# Side-chain changes in a minibinder against a fungal MYND-type domain protein

A helical phenylalanine, with a proline and a methionine close by, marks the site addressed here on a MYND-type domain-containing protein from Dikarya. The binder is a 65-residue minibinder with three helices. All structures and binding effects described below are computed, and none has been measured.

Target sequence: MTACASCAKEDVTLRCSACKHVSYCNAECQKKDWKSHKPICQLAQGKMPKFKETFVGADGHELLPDPDEWWKGLSETDSFIRLIDAYRLRVEDEYMFEGEAGGLYGGENPPVADFRRFLRLAEDRDAVPPWWNAQKRKECIQFSLTDKWANISYAVEKSDIREHYGNPFMPMNLREIGRKVHGYMPGEF

Starting design: MGRISRQDRELLEILAAKARDGLLTHEEYRFLRRAAKRALKNANDEDREEIIEIFEEIDDNFLPR

Initially, binder Leu40, Ile52 and Phe55 rest against that phenylalanine, target Phe169, while binder Asp59 and Asp60 pair with target Lys158 and Arg162. Each mutant is built on the running best and compared with it.

## 1. R34L

Binder Arg34, in helix 2, has no stable contact with the target. What R34L produces is tighter predicted binding, and the mutant becomes the running best.

The pose shifts, Leu34 settles against target Leu43, Met48, Pro49 and Phe51, and binder helix 1 gains contacts with target Ser36, Pro39 and Ile40. Leucine probably helps by covering a nonpolar patch that offers arginine no charged partner.

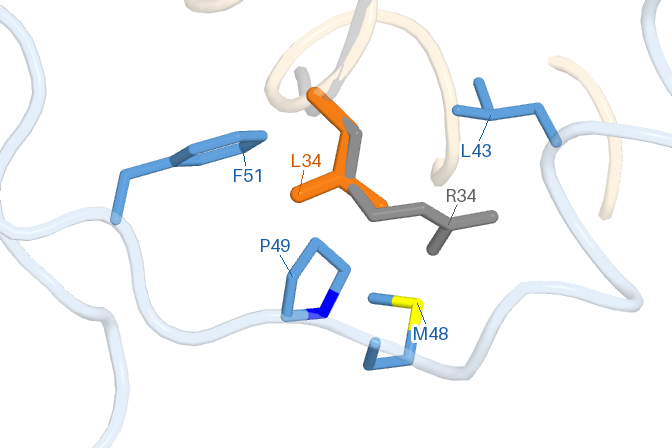
R34L (old side chain gray, new orange) beside target Leu43, Met48, Pro49 and Phe51 (blue), with the old binder overlaid on the new pose. In every panel, a dashed line is a polar contact in that particular model; some don't hold up in repeat predictions, and the text doesn't count them.

## 2. A35R

Binder Ala35, in helix 2, only grazes target Leu43. Under A35R, predicted affinity falls sharply, and the change is dropped.

The mutant cannot be placed reliably on the target. A long, charged side chain may be hard to accommodate beside this nonpolar surface.

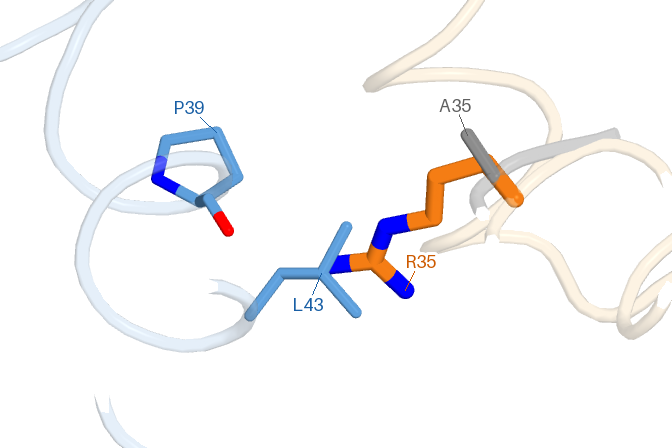
A35R near target Pro39 and Leu43, with the mutant overlaid on the earlier pose.

## 3. R65T

Binder Arg65, the last residue of the chain, lies against target Met96. Were the binder to take on R65T, the expected result would be essentially no change in binding. Arginine stays.

Thr65 instead touches target Glu92 and hydrogen-bonds to Asp93, so the terminus appears able to trade one set of contacts for another.

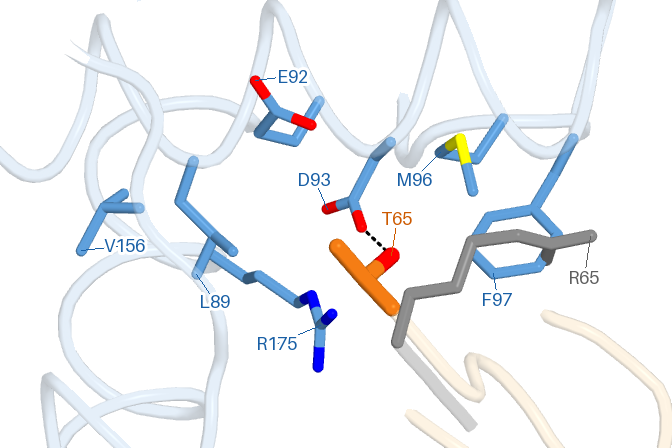
R65T near target Glu92, Asp93, Met96 and Phe97.

## 4. I14H, R30N and F55E

Binder Ile14 contacts target Ser36 and Pro39, binder Arg30 lies against the like-charged target Arg179, and binder Phe55 covers target Phe169 and Met172. The triple mutant is modelled as a severely compromised binder and is discarded.

No dependable pose emerges. Replacing an aromatic ring with a carboxylate on a nonpolar surface is a plausible cause, although the changes cannot be separated.

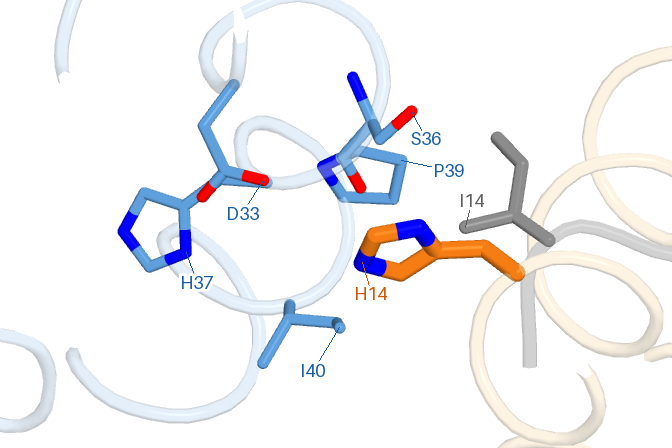
I14H near target Ser36, Pro39 and Ile40.

## 5. L11M and E28R

Binder Leu11 rests on target Pro39 and Ile40. Binder Glu28 touches target Val22 and Ile40, close to the like-charged Asp33. Together the changes produce weaker predicted binding, and neither is kept.

In the shifted pose, Met11 only brushes target Leu43 and Arg28 finds no lasting partner. Lost packing around target Ile40 may outweigh any relief of charge repulsion.

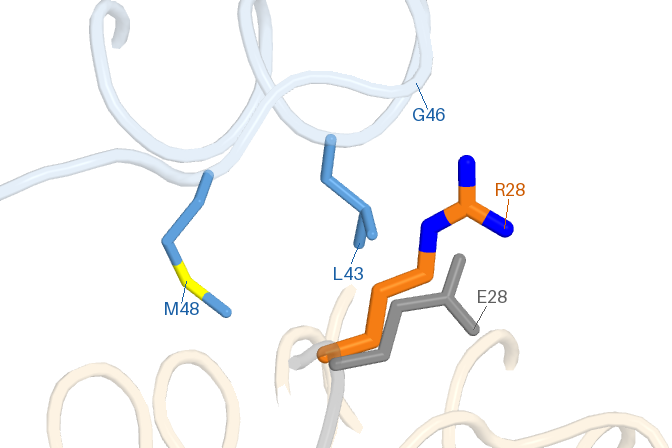
E28R near target Leu43, Gly46 and Met48, with the old binder overlaid on the new pose.

## 6. A35G

This change removes the methyl group of binder Ala35, which lightly touches target Leu43. Under A35G, computed affinity goes down, so alanine remains.

Gly35 keeps that marginal contact, but binder Lys18 and Leu23 lose theirs with target Ile40 and Cys7. Glycine may loosen the helix; taken with A35R, this suggests a preference for a modest nonpolar side chain.

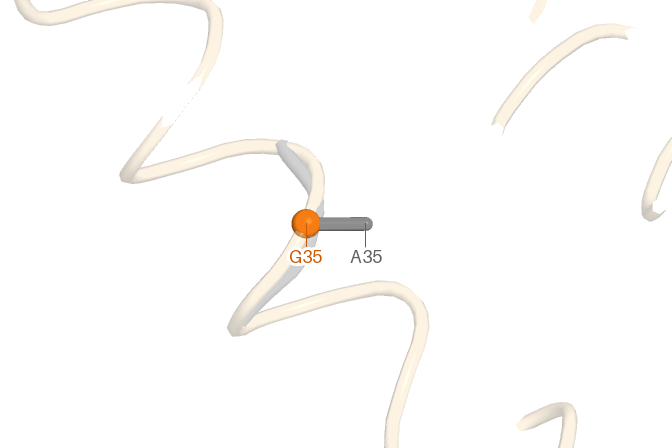
A35G, with no target residue close enough to be drawn.

## 7. L40V and E56Q

Binder Leu40 contacts target Phe55 and Phe169, and binder Glu56 lies against target Pro168. Were the binder to adopt both changes, the predicted result would be a large loss of binding. The pair is rejected.

The modelled placement is unreliable. Valine may be too short to reach the aromatic rings, though the loss of the glutamate's charge could also contribute.

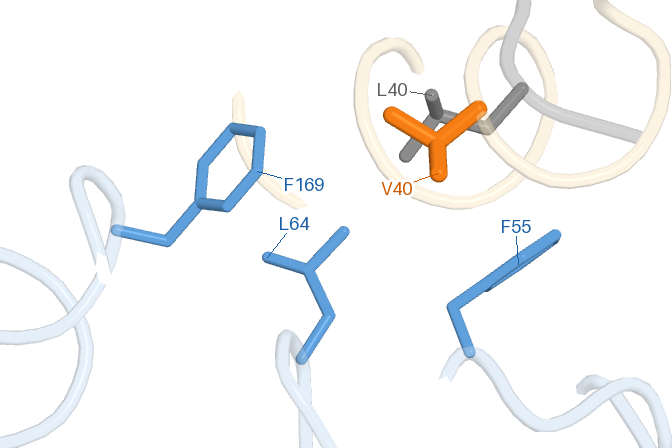
L40V near target Phe55, Leu64 and Phe169, with the mutant overlaid on the earlier pose.

## 8. F62H

Binder Phe62, at the end of helix 3, makes no persistent target contact. Mutant F62H behaves in the predictions as an improved binder and becomes the running best.

His62 does not engage the target either, so its contacts do not explain the gain. The pose shifts: binder Leu15 reaches target Leu43 and binder His26 hydrogen-bonds to target Glu176, while binder Leu11 and Ile14 leave target Pro39.

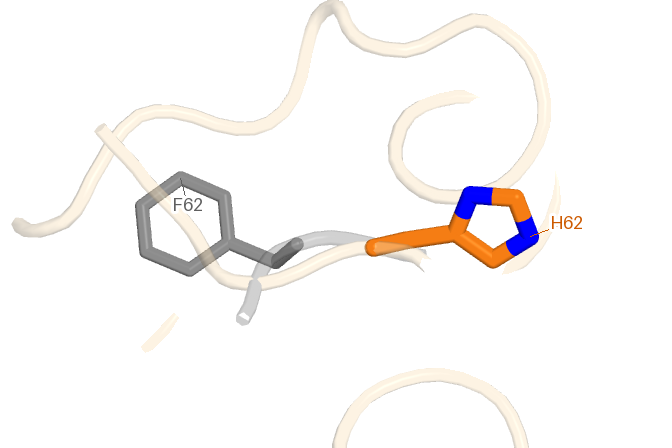
F62H, with the old binder overlaid on the new pose and no target residue close enough to be drawn.

## 9. A36I and D59E

Binder Ala36 just reaches target Leu64. Binder Asp59 forms salt bridges with target Lys158, Arg162 and Arg175 and touches Met172. What these changes produce is weaker modelled binding, and both are set aside.

The pose moves and Ile36 meets target Leu64 and Phe169, but of the salt bridges Glu59 keeps only the one to Arg175. The longer acid may fit this basic cluster poorly, though isoleucine's bulk could share the blame.

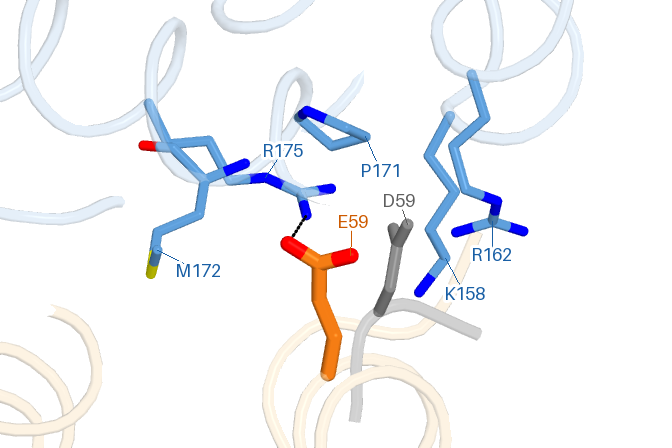
D59E near target Lys158, Arg162 and Arg175, with the old binder overlaid on the new pose.

## 10. A35V, K41R and L63F

Binder Ala35 and Lys41 have no stable target contacts at this stage, while binder Leu63, in the tail, touches target Phe97, Met172, Arg175 and Pro186. Under the combined changes, predicted affinity goes up, and all are carried forward.

Val35 meets target Phe51, Arg41 meets target Val56, and Phe63 lies among target Phe97, Arg175 and Met185. The pose also shifts, pairing binder Arg6 with target Asp33. Fuller nonpolar packing is a likely reason, but no single change can be credited.

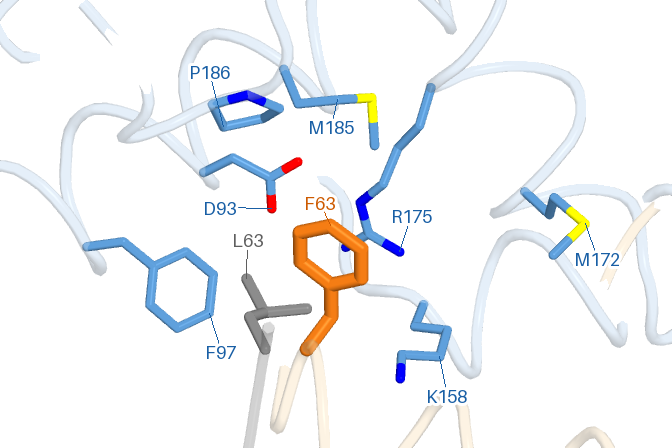
L63F among target Phe97, Met172, Arg175, Met185 and Pro186.

## 11. I14N and F55L

Binder Ile14 now nestles among target His21, Ile40, Leu43 and Ala44, and binder Phe55 spans target Pro168, Phe169 and Met172. With both changes, the expected result is a major loss of binding, so the running best stands.

In an altered pose, Asn14 only skims target Ser36 and Leu55 retains just Phe169. A more polar residue at one position and a smaller one at the other probably leave both nonpolar patches poorly covered.

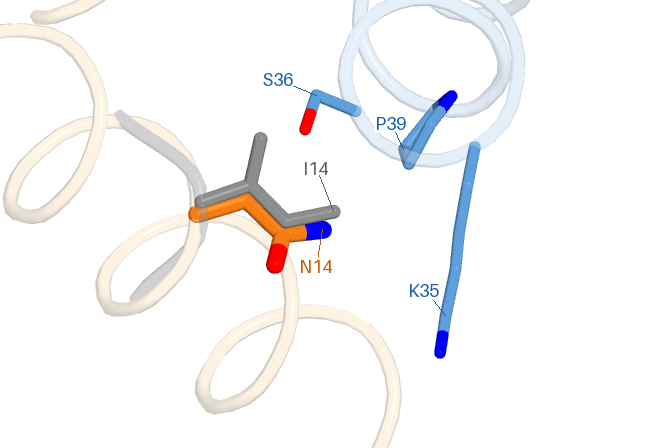
I14N near target Lys35, Ser36 and Pro39, with the old binder overlaid on the new pose.

## 12. R6M and R30N

Binder Arg6 forms a salt bridge with target Asp33. Binder Arg30 forms one with target Glu176 and lies along Arg179 and Met185. The double mutant is computed to be a compromised binder and is not retained.

Met6 has no steady partner, and Asn30 hardly reaches target Glu176 and Arg179. Losing the salt bridges apparently costs more than is gained by removing a positive charge beside Arg179.

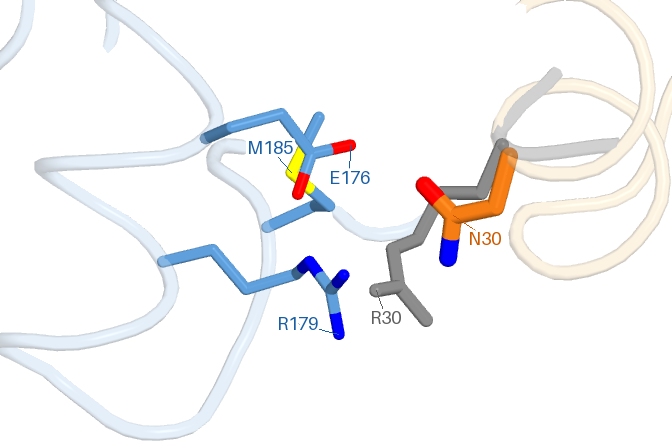
R30N near target Glu176, Arg179 and Met185.

## 13. R33E and R38H

Binder Arg33 hydrogen-bonds to the backbone of target Leu64 and Pro65 and touches Pro67 and Met172. Binder Arg38 rests on target Phe51. The pair produces much weaker predicted binding and is discarded.

Glu33 loses the arginine's contacts and sits near the like-charged target Glu176, while His38 moves to target Phe55. Charge reversal is the likelier cause, but it is not tested alone.

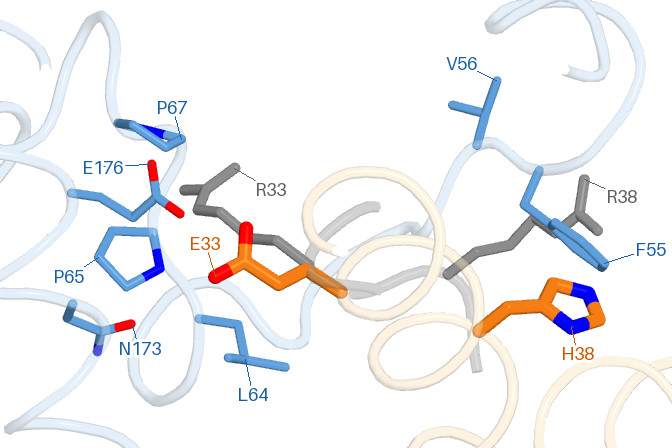
R33E and R38H near target Phe55, Leu64, Pro65, Pro67 and Glu176.

## 14. L11R and L40R

Binder Leu11 covers target Pro39, Ile40 and Leu43, and binder Leu40 contacts target Phe169. With arginine at both positions, computed affinity drops steeply, and the leucines stay.

No trustworthy pose is found. Each change brings a charge to a nonpolar surface, so either could be responsible.

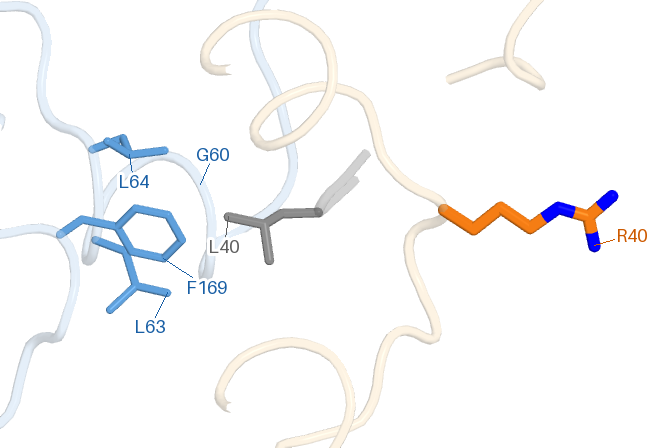
L40R near target Leu63, Leu64 and Phe169, with the mutant overlaid on the earlier pose.

## 15. A36V and E53R

Binder Ala36 makes only glancing contact with target Leu64 and Phe169, and binder Glu53 has no stable target partner. Were the binder to take on both changes, the predicted result would be an improvement in binding. This mutant becomes the running best.

Val36 sits firmly against target Leu64 and Phe169, while Arg53 remains unengaged and binder Arg33 gives up its backbone hydrogen bonds. Valine plausibly fills a gap, though an indirect effect of E53R is possible. Isoleucine reaches the same residues in mutant 9, where D59E obscures its effect.

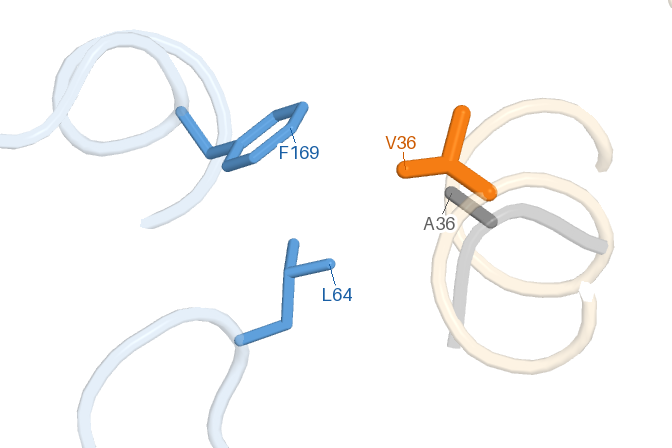
A36V beside target Leu64 and Phe169.

## 16. K18A, L34M and I52T

Binder Lys18 touches target Leu43, binder Leu34 touches target Phe51 and Glu53, and binder Ile52 touches target Pro168 and Phe169. The triple mutant behaves computationally as a far poorer binder and is rejected.

Ala18 loses contact, Met34 keeps only Phe51, and Thr52 keeps only Pro168. Thinner packing across both nonpolar patches probably accounts for the decline.

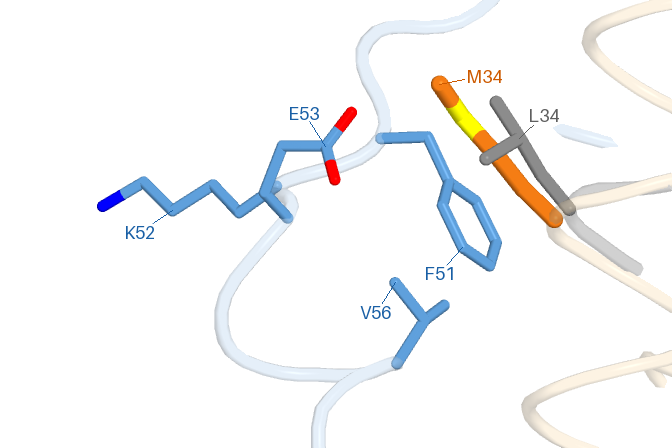
L34M near target Phe51, Lys52, Glu53 and Val56.

## The overall best design

Mutant 15 is the overall best, carrying R34L, A35V, V36 from A36V, K41R, E53R, F62H and L63F. It is predicted to bind far better than the starting design, with a confidently modelled interface.

Final design: MGRISRQDRELLEILAAKARDGLLTHEEYRFLRLVVKRALRNANDEDREEIIRIFEEIDDNHFPR

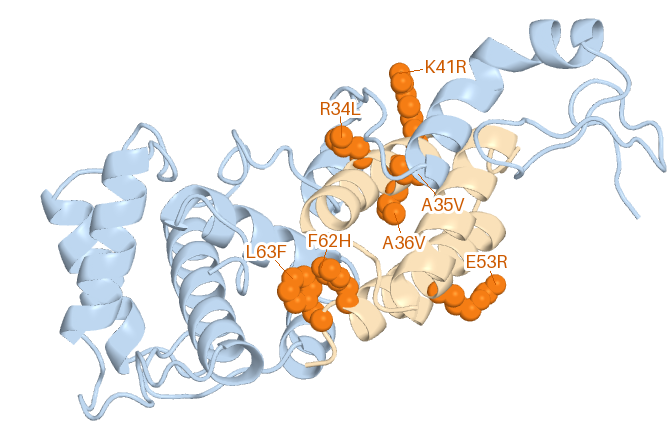
The final complex, with the target pale blue, the binder pale orange and side chains that differ from the start as orange spheres.

## What the target wants from a binder

The predictions favor close coverage of two nonpolar patches. Around target Pro39, Ile40, Leu43 and Phe51, this comes from binder Leu11, Ile14, Phe31, Leu34 and Val35. Around target Leu64, Pro168, Phe169 and Met172, it comes from binder Val36, Leu40, Ile52 and Phe55. Positions 35 and 36 suit compact nonpolar side chains, and in the tail binder Phe63 supplies an aromatic ring against target Phe97.

Charges are favored where they have partners: binder Asp59 and Asp60 facing target Lys158 and Arg162, and binder Arg6, Arg30 and Arg33 facing target Asp33, Glu176 and Glu53, respectively. Position 65 tolerates threonine, while histidine at 62 is favored for reasons the contacts leave unclear.

The predictions argue against charged, polar or shorter replacements for the large nonpolar residues, arginine or glycine at 35, an acid at 33 and a longer acid at 59. Except at position 35, these cautions rest on combined changes and are less certain for any one residue.